# Fitting a minibinder to ribosomal protein S4

A histidine sits in a loop of the archaeal 30S ribosomal protein S4, flanked by small polar residues and a run of hydrophobic side chains. This stretch is the target for a helical minibinder of 86 residues. All structures and outcomes here are computed, so even a plausible effect on binding remains an unmeasured prediction.

Target sequence: MKRKHKTYSRPKRPFEKQRIEEENKVKEEFGLKNKREIWKAEARIKEMREKAKNIISASPEKQKALFDQLKKIGLNVNSVSDILSLTREDYLKRRLQTVLVKKRLAKTAKEARQLIVHKKVIVNGHAVSIPSFVVPVSLEEKIELKPKKAKVKKVKEEKTVGEENA

Starting binder: WSKKSRKEVRRKLKEIEELVKELGDEEIAELMRFLMDDDVDDDEYLDELMRLITFLIEIIEKLSKKKRKRLRRILDELQEIIEKNE

A model of the two together, with the target as the first chain:
Amino acid sequence: MKRKHKTYSRPKRPFEKQRIEEENKVKEEFGLKNKREIWKAEARIKEMREKAKNIISASPEKQKALFDQLKKIGLNVNSVSDILSLTREDYLKRRLQTVLVKKRLAKTAKEARQLIVHKKVIVNGHAVSIPSFVVPVSLEEKIELKPKKAKVKKVKEEKTVGEENA
Amino acid sequence: WSKKSRKEVRRKLKEIEELVKELGDEEIAELMRFLMDDDVDDDEYLDELMRLITFLIEIIEKLSKKKRKRLRRILDELQEIIEKNE
């Protein structure tokens, strides 16, 4: 008779009002579809940290191999400490969606997402329609937009011969 | 991911293998073997498929013009499959 008939104690929830607001801010800042994209970025950073911990006492050659692997995707790390300091935002900045804003090919992350989904973004000659595509350094300078109208982009070549009336 | 979608991807991977065989890229070959395994969970499958797409985009210029055109079509189809399964 000392047993509770019904358990009403609430388990501790990880719902801090501050955490929810922070995730909403990150989602808005990066133009993400949902919070799962934030959690995926966190998971990737966690994996990188675990790899770094596993090689902390390894030879300099093995450490350098991990650093080079991360540098290929634009995470500029030169030490185990650098890897341990990476954040989910560092990973989110490597998404094609975010890179478009960085390169000023889109004004906002929301516009960038629309361009990608509608296949207006060309990466190394191929249309990429997945906003979460992680842009390696090798491809960062090979990103361009499809022409919106056939004539507008040709004017940008400065081959408009009519600089007469200026 | 449906078994049908993974089977469709498998067919595309075999076409890709033919197209890039001459390059002898060990990392691409390893990714394709990983993706041929039916027991890979969906999140890992998607991650590795995206990694393969990235590598293919990096090396697409090394292919002949005819092979580049075929690979671009396959990459478009892979992305459509990914979009349907997200």
């Amino acid at each position: 008779m000392k047993r509770k008939h019904k358990t009403y104690s609430r388990p501790k929830r990880p719902f801090e009002k501050q955490r929810i607001e922070e995730e909403n801010k990150v989602k808005e800042e990066f133009g993400l579809k949902n919070k799962r994209e934030i959690w995926k970025a966190e998971a990737r950073i966690k994996e990188m940290r675990e790899k770094a911990k596993n090689i902390i006492s390894a030879s300099p050659e093995k450490q350098k191999a991990l650093f080079d692997q991360l540098k290929k995707i634009g995470l500029n790390v030169n030490s185990v400490s650098d890897i341990l300091s990476l954040t989910r935002e560092d990973y989110l900045k490597r998404r094609l969606q975010t890179v478009l804003v960085k390169k000023r090919l889109a004004k906002t992350a929301k516009e960038a997402r629309q361009l990608i989904v509608h296949k207006k973004v060309i990466v190394n000659g191929h249309a990429v329609s997945i906003p979460s595509f992680v842009v390696p350094v090798s491809l960062e300078e090979k990103i361009e937009l499809k022409p919106k109208k056939a004539k507008v982009k040709k004017v940008k070549e400065e081959k408009t011969v009519g600089e007469e009336n200026a | 991911w449906s078994k049908k979608s993974r089977k469709e991807v498998r067919r595309k991977l075999k076409e890709i293998e033919e197209l890039v065989k001459e390059l002898g890229d060990e990392e691409i070959a390893e990714l394709m073997r990983f993706l041929m395994d039916d027991d890979v969970d969906d999140d890992e499958y998607l991650d590795e498929l995206m990694r393969l797409i990235t590598f293919l985009i990096e090396i697409i210029e090394k292919l002949s013009k005819k092979k580049r055109k075929r690979l671009r079509r396959i990459l478009d189809e892979l992305q459509e499959i990914i979009e349907k399964n997200e």

The binder approaches with its third and fourth helices. On helix 3, Met50, Thr54, Ile57 and Glu58 cover a largely hydrophobic patch that includes target Val123, Ile130, Phe133, Pro136 and Leu139. Helix 4 follows the target loop from Gly125 to Ile130. Every substitution is in the binder, and each mutant is compared with the best design so far, called the working design.

## 1. Positions 51, 54 and 57

The first mutant combines Arg51 to Asp, Thr54 to Met and Ile57 to Val. The predicted verdict is a severely impaired binder.

No reliable complex emerges, so only the old contacts can guide us. On helix 3, Arg51 has no stable partner, Thr54 rests on target Phe133 and Pro136, and Ile57 lies against target Val123, His126, Phe133 and Leu139. Lengthening one packed side chain while shortening its neighbor may spoil the fit.

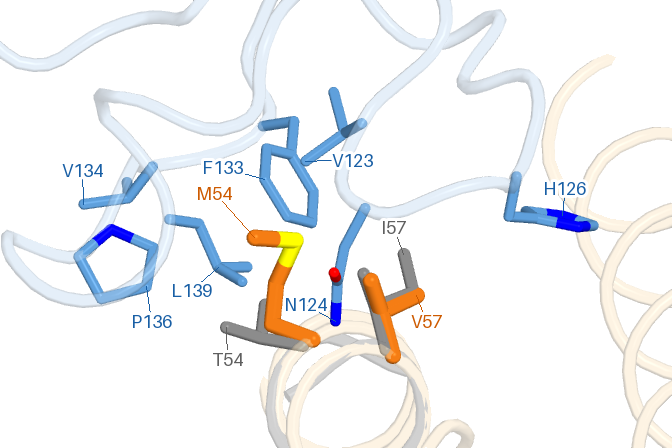
Thr54 to Met and Ile57 to Val, laid onto the earlier pose near target Val123, Phe133 and Pro136, with old side chains gray, new ones orange and target residues blue. Only one of the repeated predictions is pictured each time, with dashes for its possible hydrogen bonds; the discussion ignores those that don't recur across predictions.

## 2. Positions 46, 57 and 72

Next come Leu46 to Glu, Ile57 to Arg and Arg72 to His. Relative to the working design, predicted binding deteriorates sharply.

Again the binder finds no dependable placement. Leu46 only grazes target Lys40, while Arg72, on helix 4, hydrogen-bonds to the backbone of target Gly125. Putting a long, charged arginine into the hydrophobic surroundings of position 57 is a plausible cause, though the three effects cannot be separated.

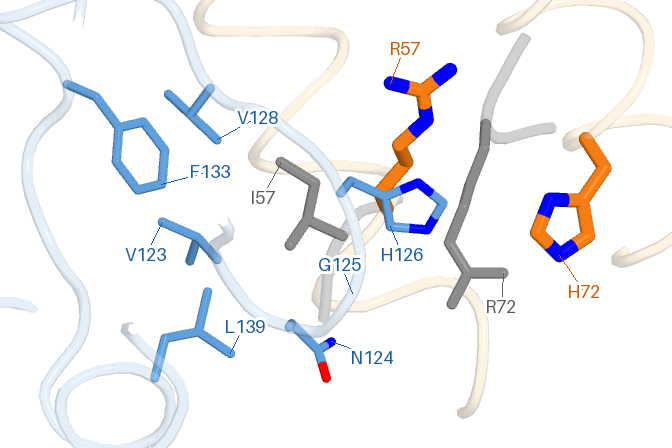
Ile57 to Arg and Arg72 to His, with target Val123, Gly125, His126 and Phe133.

## 3. Positions 40, 47 and 61

Applied to the working design, Val40 to Leu, Asp47 to Asn and Glu61 to Asp are predicted to favor binding.

Binder position 40, in a loop, has no lasting contact either way. On helix 3, Asp47 only brushes target Arg44, whereas Asn47 packs against it and forms a hydrogen bond. The shorter Asp61 gives up a hydrogen bond to target Asn124 and a salt bridge to target Lys142. Exposed polar pairs compete with water, so losing them may cost little. All three substitutions are carried forward.

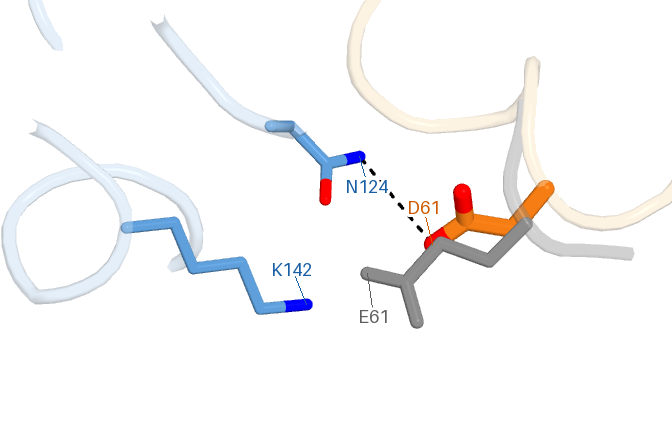
Glu61 to Asp, with target Asn124 and Lys142.

## 4. Positions 47, 57 and 86

The combination of Asn47 to Glu, Ile57 to Val and Glu86 to Arg is predicted to be strongly unfavorable for binding.

Glu47 forms a salt bridge with target Arg44, but Val57, one carbon smaller than isoleucine, loses target His126 and Phe133. The terminal Arg86 lies near target Lys33 and Arg113, and binder Arg51 now approaches target Arg44. Thinner packing and repulsion between positive charges probably outweigh the new bridge.

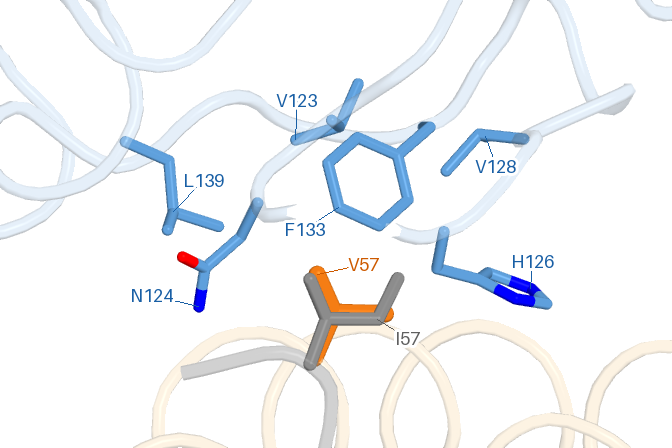
Ile57 to Val, with target Val123, His126, Phe133 and Leu139.

## 5. Positions 57, 79 and 83

With Ile57 to Met, Gln79 to Arg and Glu83 to Asp, predicted binding trails far behind that of the working design.

The complex is too uncertain to supply new contacts. In the working design, Gln79 on helix 4 hydrogen-bonds to target His126 and Ser129 and to the loop backbone, and Glu83 also bonds to Ser129. A glutamine side chain both donates and accepts hydrogen bonds, while arginine only donates. That network may fail just as flexible methionine disturbs the packing at 57.

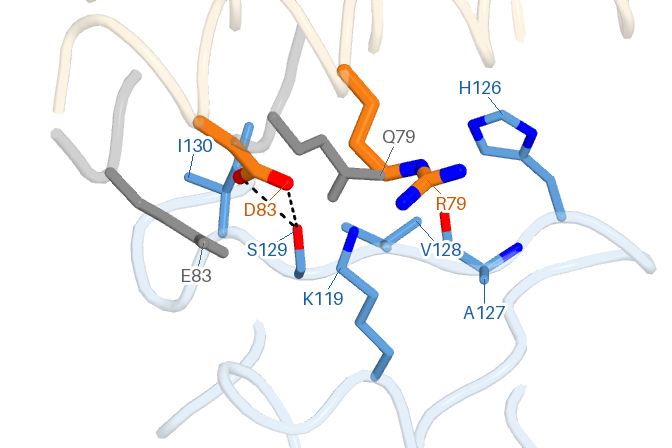
Gln79 to Arg and Glu83 to Asp, with target His126, Ala127 and Ser129.

## 6. Positions 51, 60 and 83

Consider Arg51 to Tyr, Ile60 to Met and Glu83 to Tyr. Together they are predicted to hurt binding badly.

Tyr51 drops a faint contact with target Gln69, and Met60, on helix 3, reaches target His126. Tyr83 trades the hydrogen bond to target Ser129 for packing on target Val117. Elsewhere, binder Glu86 bonds to target Ser132, and binder Glu44 comes close to the like-charged target Glu47. The lost serine bond and this repulsion may count for more than the added packing.

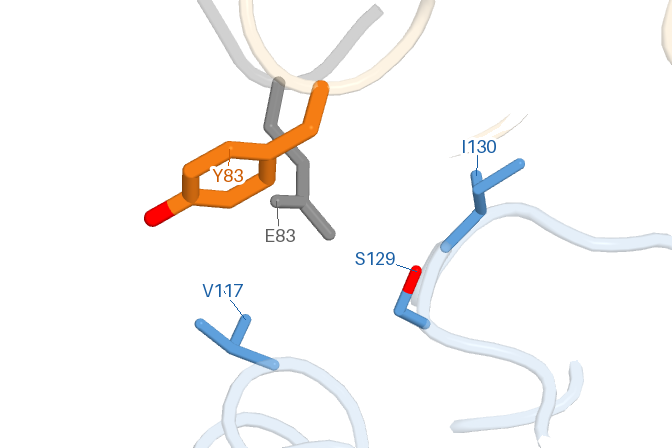
Glu83 to Tyr, with target Val117, Ser129 and Ile130.

## 7. Positions 47 and 50

This mutant carries Asn47 to Met and Met50 to Gln. The predicted verdict is an impaired binder.

Met47 still leans on target Arg44, without the hydrogen bond. Gln50 bonds to target Ser132 but abandons target Ile130 and Phe133, and binder Glu58 slips off target Pro136. A polar amide is probably a poor replacement for methionine over this hydrophobic surface.

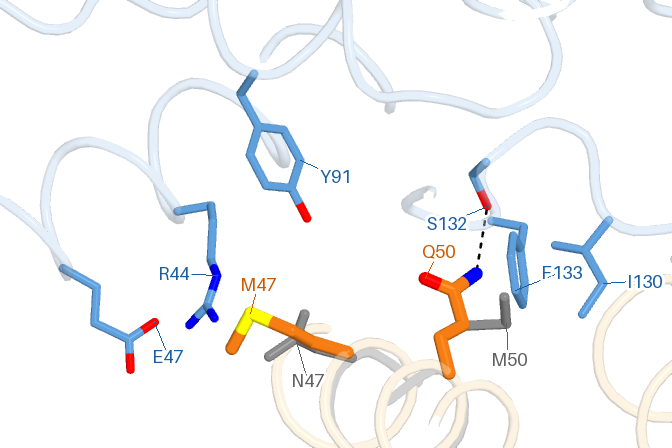
Met50 to Gln and Asn47 to Met, with target Arg44, Ile130, Ser132 and Phe133.

## 8. Positions 58 and 83

For Glu58 to Asp with Glu83 to Leu, predicted binding deteriorates relative to the working design.

Asp58 keeps its hydrogen bond to target Ser138 and its contact with target Leu139, but no longer covers target Pro136. The extra carbon of glutamate thus seems useful for packing. Leu83 settles on target Ile130 and, like tyrosine before it, loses the bond to target Ser129. Either loss could be responsible.

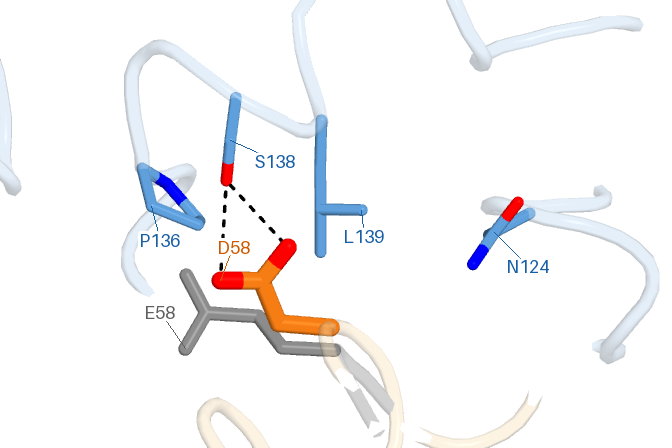
Glu58 to Asp, with target Pro136, Ser138 and Leu139.

## 9. Positions 43, 46 and 57

Applied to the working design, Asp43 to Gly, Leu46 to Phe and Ile57 to Leu are predicted to disfavor binding strongly.

Gly43 removes a salt bridge to target Lys40 and may loosen helix 3, while Phe46 just skims target Ser132. Binder Gln79 loses its bond to target His126, and binder Ile53 gains target Phe133. Leu57 retains every partner of isoleucine, so any penalty from its different branching is not evident in the contacts.

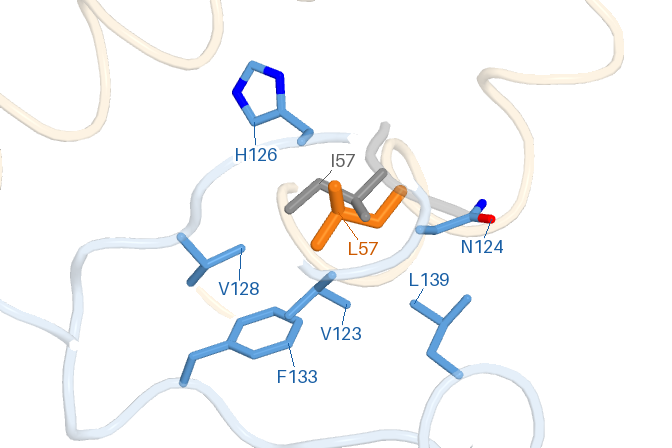
Ile57 to Leu, with target Val123, His126, Phe133 and Leu139.

## 10. Positions 57 and 61

The pair Ile57 to Gln and Asp61 to Thr is predicted to be highly unfavorable for binding.

No trustworthy binding mode appears. Asp61 has only marginal contact with target Asn124 and Lys142, so suspicion falls mainly on position 57. Burying an amide against target Val123, Phe133 and Leu139 would strip it of water with little in return.

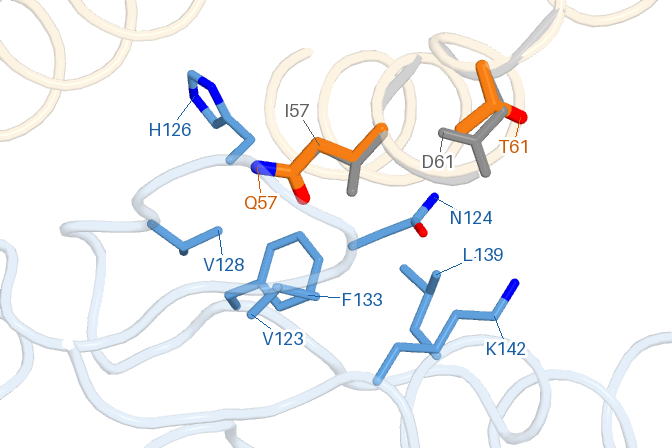
Ile57 to Gln and Asp61 to Thr, laid onto the earlier pose near target Val123, Asn124, Phe133 and Lys142.

## 11. Positions 72 and 82

With Arg72 to His and Ile82 to Val, predicted binding surpasses that of the working design.

His72 exchanges the bond to the backbone of target Gly125 for one to target His126, against which it also packs. Val82, farther along helix 4, still touches target Ile130. Binder Gln79 loses its contact with target Val128 and its bond to the backbone of Ser129. The more compact side chains may suit this loop, though neither is tested alone. Both are carried forward.

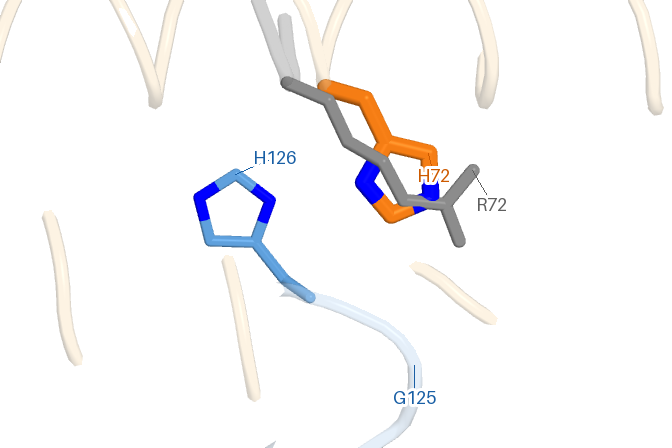
Arg72 to His, with target Gly125 and His126.

## 12. Positions 43, 57 and 72

Now consider Asp43 to Asn, Ile57 to Val and His72 to Phe. They are predicted to weaken binding greatly.

Asn43 makes a backbone hydrogen bond to target Arg44. Phe72 packs on target Gly125 and His126 but cannot hydrogen-bond through its ring, and Val57 loses His126. Binder Glu27 gains a salt bridge to target Lys72, and binder Gln79 recovers its two lost contacts. These gains apparently fail to offset a looser hold on the target histidine.

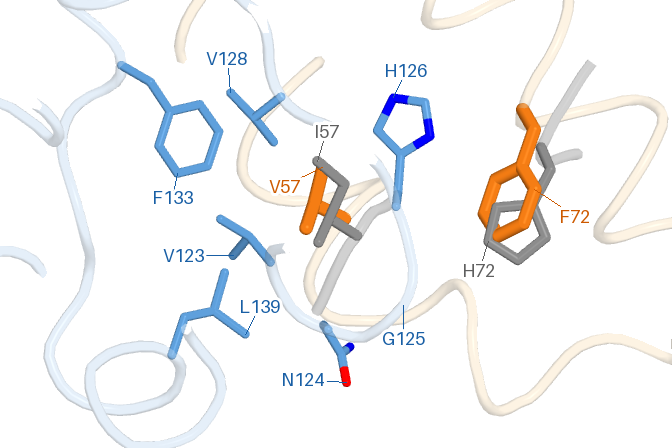
Ile57 to Val and His72 to Phe, with target Val123, Gly125, His126 and Phe133.

## 13. Positions 39 and 80

Here the substitutions are Asp39 to Asn and Glu80 to Gln. The predicted verdict is a roughly equivalent binder.

Loop position 39 stays clear of the target, and Gln80, on helix 4, only grazes target Lys119. Binder Asn47 regains a hydrogen bond to target Arg44, without evident benefit. These two peripheral charges seem dispensable, and the working design stands.

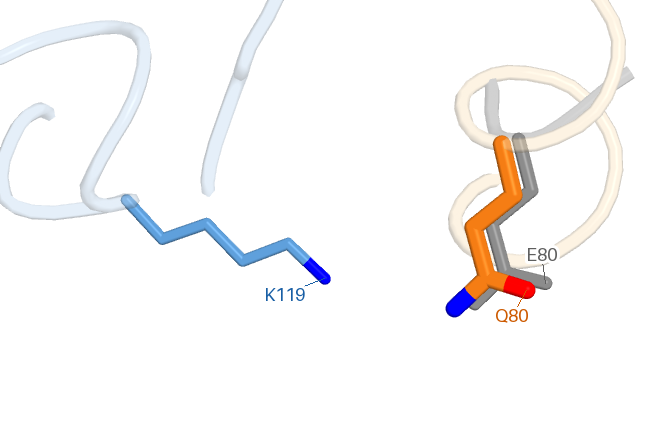
Glu80 to Gln, with target Lys119.

## 14. Positions 44, 60 and 72

For Glu44 to Tyr, Ile60 to Ser and His72 to Arg, predicted binding persists about unchanged.

Binder Tyr44 finds no steady partner. Ser60 hydrogen-bonds to target His126, while Arg72 returns to the backbone of target Gly125. Binder Gln79 loses its bond to His126, binder Leu71 gains packing there, and binder Asp61 pairs with target Lys142. The exchanges may cancel, which suggests that histidine at 72 is not essential. The mutant is not kept.

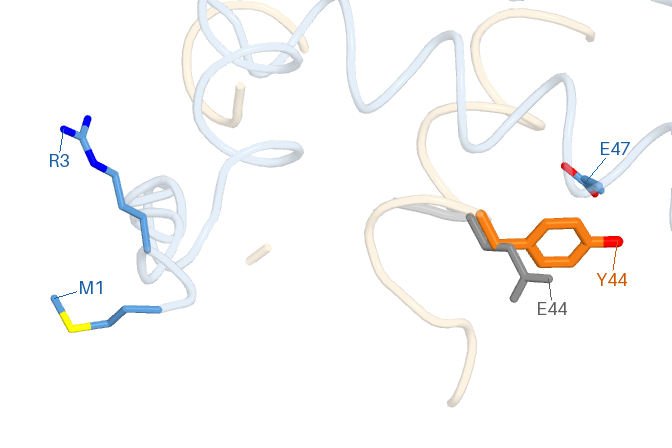
Binder Glu44 to Tyr, with target Met1, Arg3 and Glu47.

## 15. Positions 34, 41 and 44

Applied to the working design, Phe34 to Leu, Asp41 to Asn and Glu44 to Leu are predicted to be about neutral for binding.

Position 34, on helix 2, and position 41, in a loop, make no lasting target contact. Binder Leu44 merely brushes target Glu47. Binder Asn47 stops packing on target Arg44, which suggests that this contact is a minor one. The working design is retained.

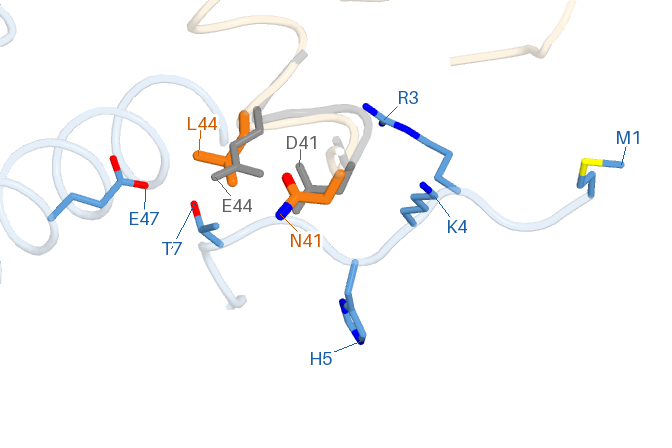
Binder Asp41 to Asn and Glu44 to Leu, with target Met1, Arg3, His5 and Glu47.

## 16. Positions 51 and 57

The pair Arg51 to Asp and Ile57 to Val is predicted to be strongly unfavorable for binding.

Asp51 forfeits only a glancing contact with target Gln69. Val57 keeps target Val123 and Leu139 and its backbone bond to target Asn124, but loses His126 and Phe133. That missing packing is the likelier cause, although a role for the charge reversal cannot be excluded.

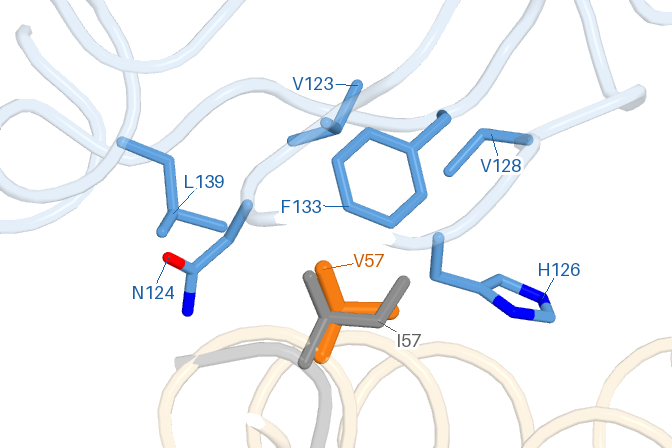
Ile57 to Val, with target Val123, His126, Phe133 and Leu139.

## The resulting design

The best design overall is mutant 11, which carries Val40 to Leu, Asp47 to Asn, Glu61 to Asp, Arg72 to His and Ile82 to Val. Its predicted binding is far better than that of the starting binder, and its interface is modelled with confidence.

Final binder: WSKKSRKEVRRKLKEIEELVKELGDEEIAELMRFLMDDDLDDDEYLNELMRLITFLIEIIDKLSKKKRKRLHRILDELQEIVEKNE

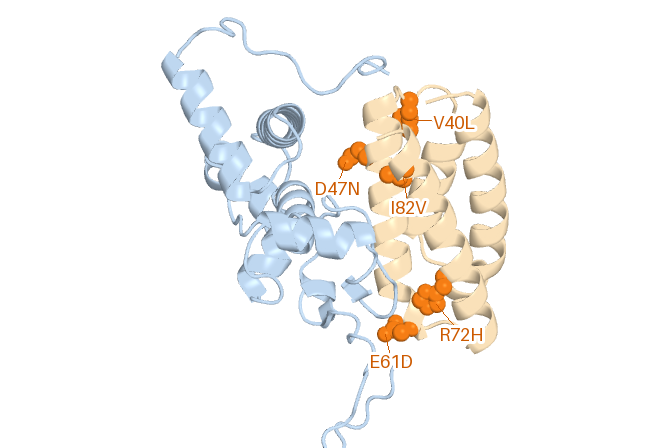
The whole final complex, with the target pale blue, the binder pale orange and the side chains that differ from the start as orange spheres.

## What this target wants

On helix 3, the predictions favor isoleucine at 57, spanning target Val123, His126, Phe133 and Leu139. Every mutant that replaces it fares far worse, even with valine or leucine, although each also carries other substitutions. Around it, the favored design keeps hydrophobic Met50 on target Ile130 and Phe133, compact Thr54 on target Phe133 and Pro136, and Glu58, long enough to cover target Pro136 while bonding to Ser138.

On helix 4, the predictions favor a mix of hydrogen bonding and modest packing. Histidine or arginine at 72 bonds to the target loop, Gln79 engages target His126, Ala127 and Ser129, and Glu83 adds a bond to Ser129. Leu75 rests on target His126 and Val82 on target Ile130.

Peripheral binder positions such as 34, 39, 41, 44 and 80 appear tolerant. The predictions argue against polar side chains at 50 or 57, against trading the serine bond at 83 for hydrophobic bulk, and against positive charge near target Lys33 and Arg113. A salt bridge gained at the rim does not appear to make up for packing lost at the center.